# Editing a two-helix binder against ClpS

We begin with a tryptophan. It sits on a strand of our target, the ATP-dependent Clp protease adapter protein ClpS from Micrococcaceae, and both helices of a 63-residue minibinder rest against it. Every structure and binding outcome we discuss is computed, and none is measured.

Here is the target: MSVLTSHDPTAPRAAGPAPGEAVPGGATDTAVLERPREDLALDRPWNVVVWNDPVNLMSYVAYVFRTHFGYSESRAHRLMLEVHERGRSVVATGTREKAELHVGAMHGYGLWATLEQAED

And here is the starting binder: MPGMTLREFEALFRRFVRRSQEPLRILRAQGASARLIRSQKAFYRRKLERLKRLRREIRRRER

Here is the predicted structure of the unmutated complex.
Amino acid sequence: MSVLTSHDPTAPRAAGPAPGEAVPGGATDTAVLERPREDLALDRPWNVVVWNDPVNLMSYVAYVFRTHFGYSESRAHRLMLEVHERGRSVVATGTREKAELHVGAMHGYGLWATLEQAED
Amino acid sequence: MPGMTLREFEALFRRFVRRSQEPLRILRAQGASARLIRSQKAFYRRKLERLKRLRREIRRRER
Repeated sequence: MSVLTSHDPTAPRAAGPAPGEAVPGGATDTAVLERPREDLALDRPWNVVVWNDPVNLMSYVAYVFRTHFGYSESRAHRLMLEVHERGRSVVATGTREKAELHVGAMHGYGLWATLEQAED
Repeated sequence: MPGMTLREFEALFRRFVRRSQEPLRILRAQGASARLIRSQKAFYRRKLERLKRLRREIRRRER
């Protein structure tokens, strides 16, 4: 559950692969990679946020959460209630790339969704 | 839409469609991929088209 800390305008590979990736020449680990992927990994995940939408039925919203994320019926219902009652809910977390894919999928289901980085 | 008139639903949906533009600004500020930006734009356009159809339906029923 890594969070991207790419607020640095030039942060390398904010959405890149896991730490320790460099394969050739063993130059990857500590000595050559100078810095671990801490900027990428500062381990702050990205949140998938779904917002309340007056058009979508509550049962449909819960159905999407069950179907797309594989959540239990009770978890999907709770998340749907958060969306309805609080106006928004963090329904998933993950890497920047996974969160963007989920947000796009929510749009395909007709749900209003955005992403935001998990910490302050 | 339980207990809601068509006009009341239109007003709520219009407000929702207007508010759904704000995420585009946020996503751009976050450096979201071009694919995600296009997804948000397409989402907005679909909701806007739905709103236009709803307004035509209201006009038709009130004639």

That tryptophan is the target's W112. To one side lies a target loop carrying D53, P54 and V55, and to the other a target helix carrying E100, V103 and H107. We compare each design with the best one so far, which we call the parent.

## F16->E

On the binder's first helix, F16 lies against target D53, P54 and W112. We replace it with glutamate, and computed binding goes down. The binder has no reliable placement, plausibly because a broad ring gives way to a negative charge beside the acidic D53.

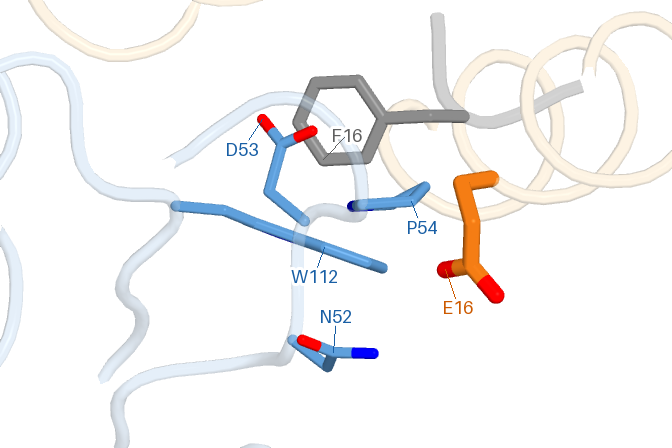
F16->E near target D53, P54 and W112, with the old side chain in gray, the new one in orange and target residues in blue. Here and below, any dashes link polar atoms that lie close in one sampled model; the text follows the consensus of the predictions, so the two can differ.

## F16->V

Next, valine takes the same spot between the target's loop and W112. This design is a poorer predicted binder, and its position on the target is uncertain. Being hydrophobic seems insufficient here, since valine lacks the reach and flat face of phenylalanine.

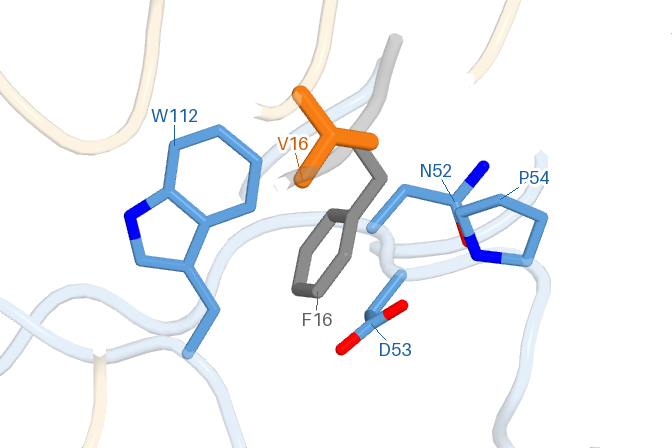
F16->V beside target D53, P54 and W112.

## S33->G

In the binder's connecting loop, S33 hydrogen-bonds to target E100 through both side chain and backbone. With glycine, the predicted effect is negative. No dependable arrangement emerges, perhaps because the edit removes the hydroxyl and loosens the turn.

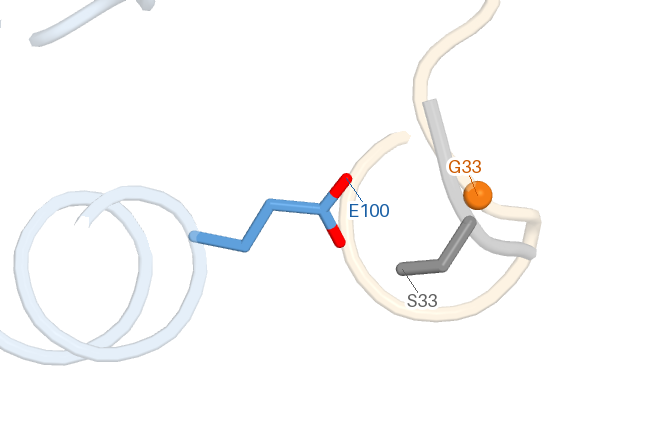
S33->G beside target E100.

## F43->A

On the binder's second helix, F43 touches target H107, G110, L111 and W112. We cut it back to alanine, and computed binding goes up, so this design becomes the parent.

A43 still touches H107 and G110. Binder E22, P23 and I26 now reach target W51, while binder F13, P23 and L27 lose contact with target V55, T114 and L115, respectively. Removing the ring may let the whole binder settle into a better position.

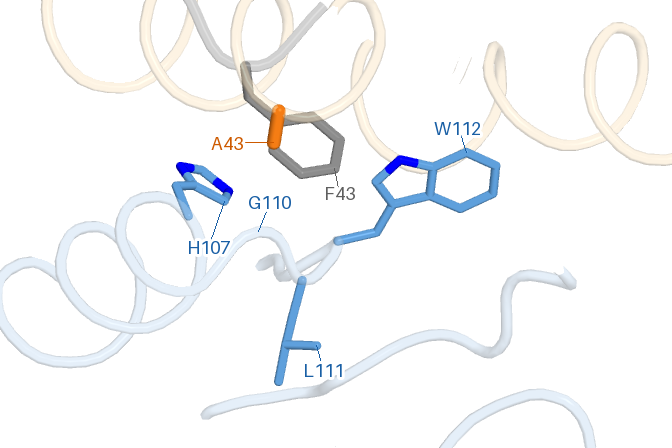
F43->A among target H107, G110, L111 and W112.

## K47->Q

One turn along, binder K47 forms a salt bridge with target D53, touches V55 and hydrogen-bonds to the backbone of G110. Glutamine here makes a poorer predicted binder. It keeps the G110 bond and touches target W112, but the salt bridge and V55 contact disappear, as does a bond from binder Q40 to the backbone of target A113. The lost charge pair probably accounts for part of the cost.

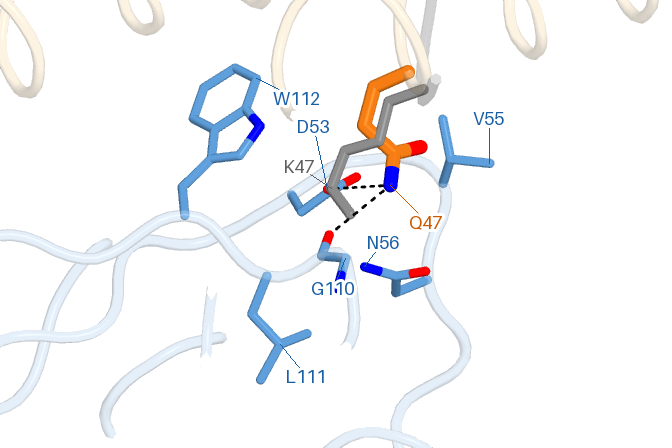
K47->Q near target D53, V55, G110 and W112.

## L27->R

Late in the binder's first helix, L27 rests on target T114. We put in arginine, and computed binding goes down sharply. There is no trustworthy complex to inspect, but a long, charged side chain may be hard to accommodate against this strand.

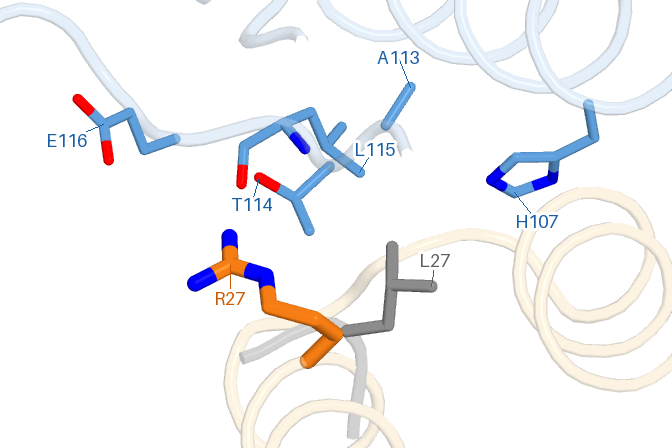
L27->R, laid onto the parent's pose, near target H107, A113, T114 and L115.

## K47->R

We return to binder K47, the partner of target D53, and try arginine. The predicted effect is strongly negative, and the binder cannot be placed with confidence. Positive charge alone is apparently not enough: lysine's slimmer tip may fit between target D53 and G110 where arginine's broad one cannot.

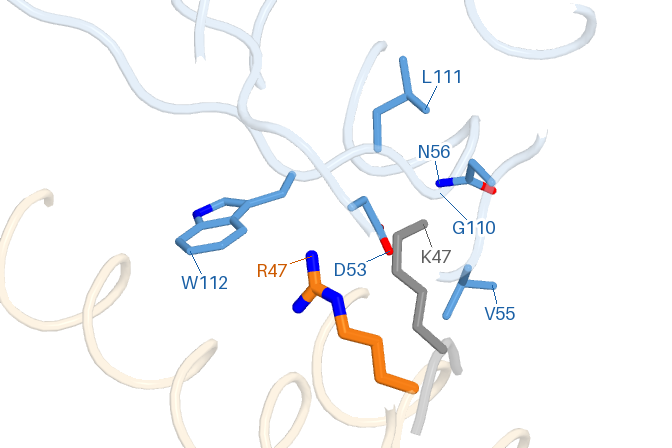
K47->R near target D53, V55 and G110.

## S20->L

S20, on the binder's first helix, touches target W112 in the parent. When it becomes leucine, computed binding goes down. The leucine makes no consistent target contact, which suggests that the space beside the tryptophan suits a small residue.

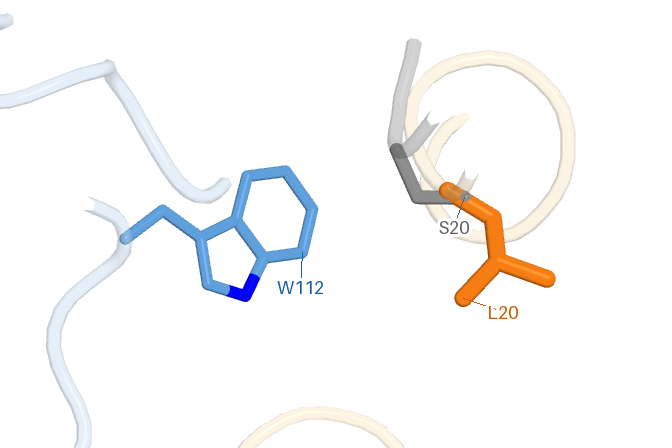
S20->L beside target W112.

## F16->H

What about histidine in place of binder F16, against target D53, P54 and W112? The design is a far poorer predicted binder, with no well-defined docking. Histidine is aromatic, but smaller and more polar. Together with glutamate and valine, it points to a need for a large nonpolar ring.

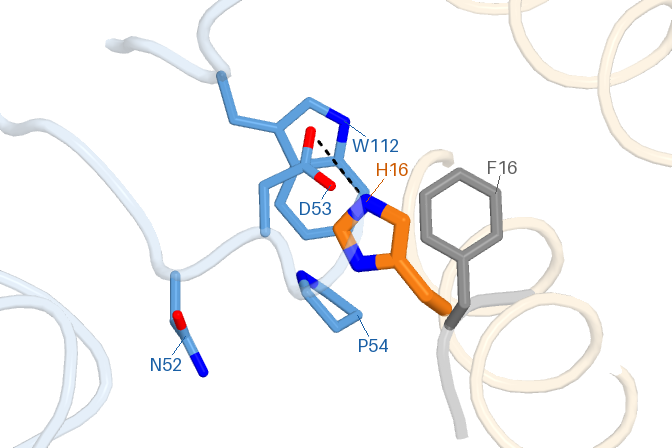
F16->H beside target D53, P54 and W112.

## L27->I

Now binder L27, lying on target T114, becomes its isomer isoleucine. Computed binding goes down steeply, and the binding arrangement is left unresolved. Contacts cannot explain this, though branching next to the backbone may crowd the helix against the target.

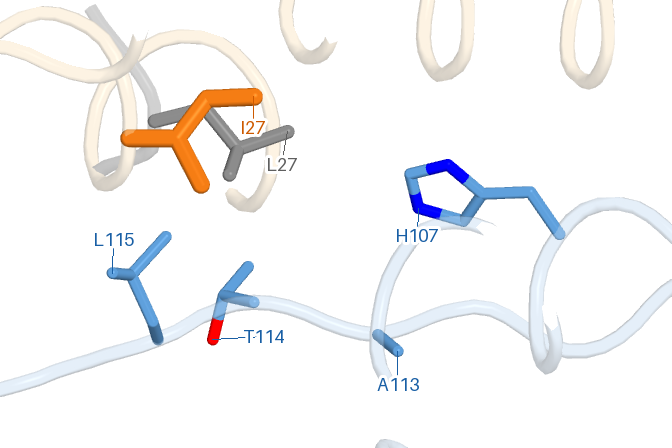
L27->I near target H107, A113, T114 and L115.

## L36->V

Early in the binder's second helix, L36 leans on target E100 and V103. Shortening it to valine has a negative predicted effect. V36 keeps E100 but loses V103, and although binder Q30 picks up target E116, leucine's reach seems to matter more.

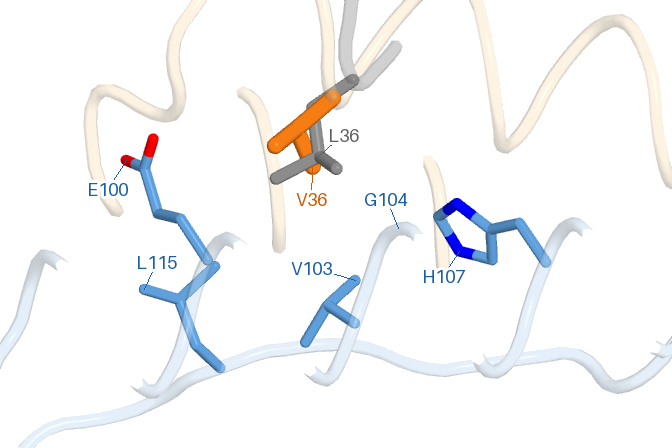
L36->V near target E100, V103 and H107.

## Q40->Y

Binder Q40, also on the second helix, touches target H107 and W112. It hydrogen-bonds to H107 through both side chain and backbone, and also to the backbone of target A113. With tyrosine, we get a far better predicted binder and a new parent, F43->A/Q40->Y.

Of those hydrogen bonds, only the backbone one to H107 remains, while Y40 still lies against H107 and W112. Binder Q30 gains contact with target E116, and the backbone of binder G31 bonds to target R96. An aromatic ring against two target rings is probably worth more than the polar bonds it replaces.

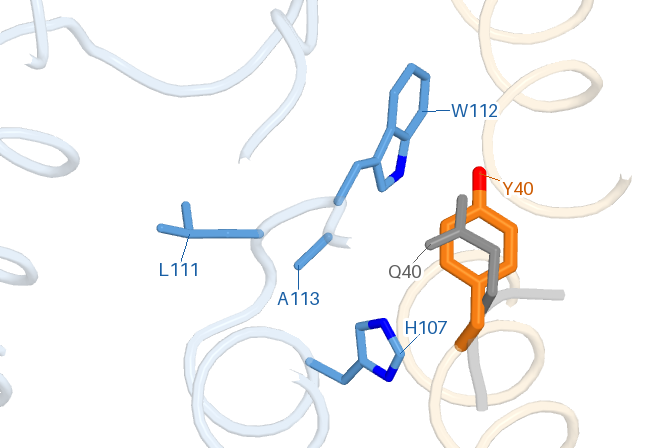
Q40->Y among target H107, L111, W112 and A113.

## E22->R

On the binder's first helix, E22 touches target W51. We reverse its charge with arginine, and the predicted effect is negative. R22 still touches W51. Binder S20, Y44 and K47 gain contacts with target W112, but binder R19 loses that tryptophan and binder F16 loses target D53. Another positive charge in this arginine-rich helix may disturb its fit.

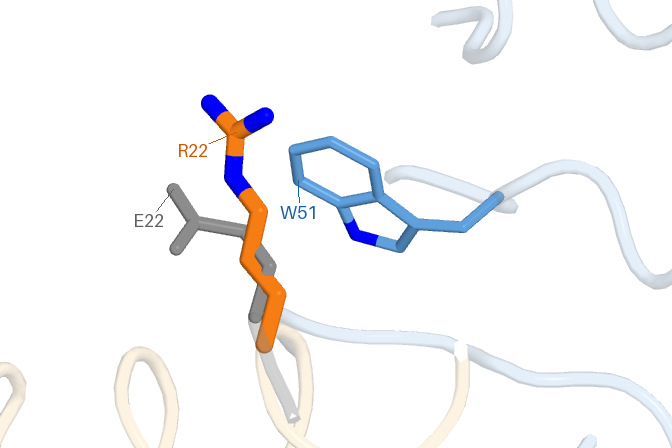
E22->R beside target W51.

## Y44->V

Y44, on the binder's second helix, only grazes target W112. Computed binding goes up with valine, and we carry this edit forward too. V44 likewise just brushes W112, and binder K47 loses its bond to the backbone of target G110. These contacts do not explain the gain.

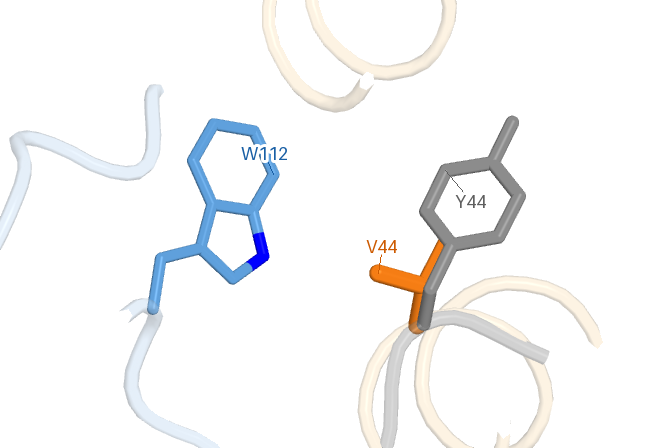
Y44->V beside target W112.

## A43->P

Binder A43 now rests on target H107 alone. Proline leaves computed binding about level, so the parent stays. P43 hardly reaches H107, and binder V44 settles against target W112. Binder Q30 loses target E116, and binder R46 loses its bond to the H107 backbone. The gains and losses may roughly cancel.

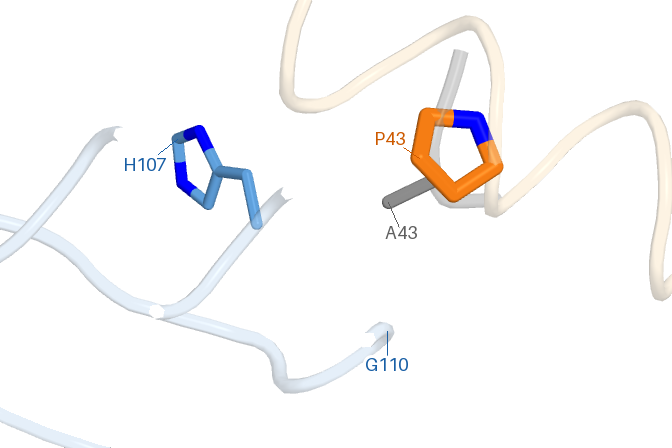
A43->P near target H107 and G110.

## L27->N

We come back to binder L27, still on target T114, and try asparagine. The predicted effect is about neutral, and we keep leucine. N27 retains T114 and hydrogen-bonds to the backbone of target A113 and L115. Binder Q30 gains contact with L115 and a bond to the backbone of target Q117, while binder S33 bonds to target E100. The new bonds may only repay the cost of taking polar groups out of water.

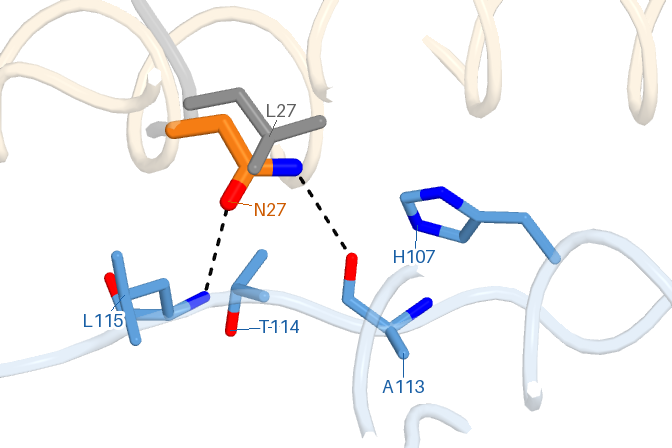
L27->N near target A113, T114 and L115.

## R7->P

Near the start of the binder's first helix, R7 has no lasting contact with the target. With proline, computed binding is essentially unchanged, and the edit is not kept. P7 also stays clear of the target, so any local distortion probably spares the interface.

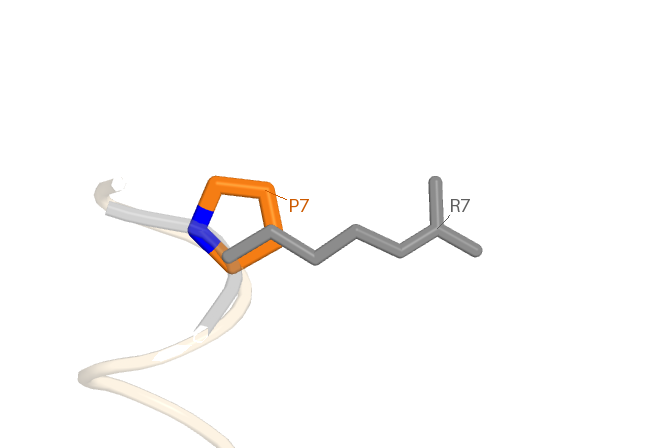
R7->P, with no target residue close enough to be drawn.

## R15->V

Binder R15, on the same helix, touches target P54. Valine gives a comparable predicted binder, and the parent stands. V15 touches P54 too, suggesting that this contact needs some hydrocarbon surface more than it needs a charge.

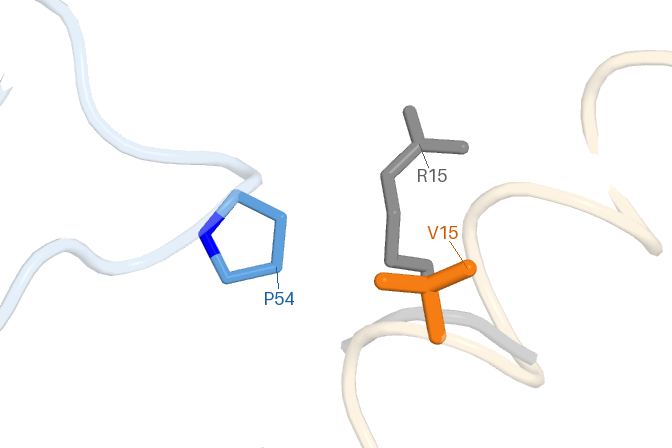
R15->V beside target P54.

## F43->A/Q40->Y/Y44->V

The best design overall carries these three edits, all on the second helix. It is a far better predicted binder than the start, and its interface is modelled with confidence.

Here is its sequence: MPGMTLREFEALFRRFVRRSQEPLRILRAQGASARLIRSYKAAVRRKLERLKRLRREIRRRER

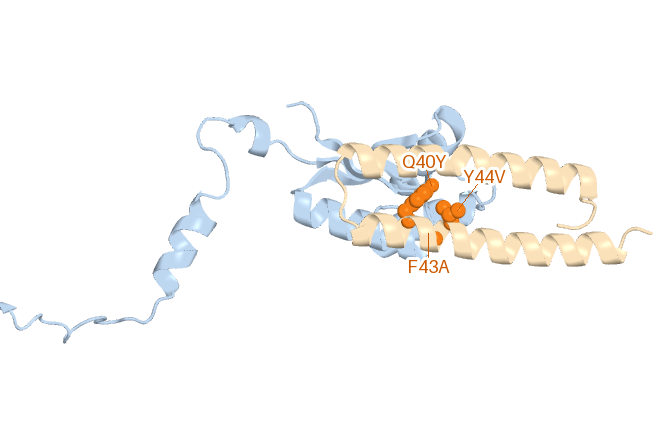
The whole F43->A/Q40->Y/Y44->V complex, with the target in pale blue, the binder in pale orange and the changed side chains as orange spheres.

So what does this target want? On the binder's first helix, the predictions favor phenylalanine at 16, spanning the target's P54 loop and W112, with a small residue at 20 and glutamate over arginine at 22. Position 27, against target T114, accepts leucine or the similarly shaped asparagine. In the binder's loop, serine is preferred to glycine at 33.

On the second helix, they favor leucine at 36 to reach target V103, tyrosine at 40 against target H107 and W112, and lysine at 47 to pair with target D53. Binder positions 7 and 15 tolerate the edits tried.

The predictions argue against arginine or isoleucine at binder position 27, and against glutamine or arginine at 47. They also ask for care in placing aromatic bulk: keep the rings at 16 and 40, and use compact side chains at 43 and 44.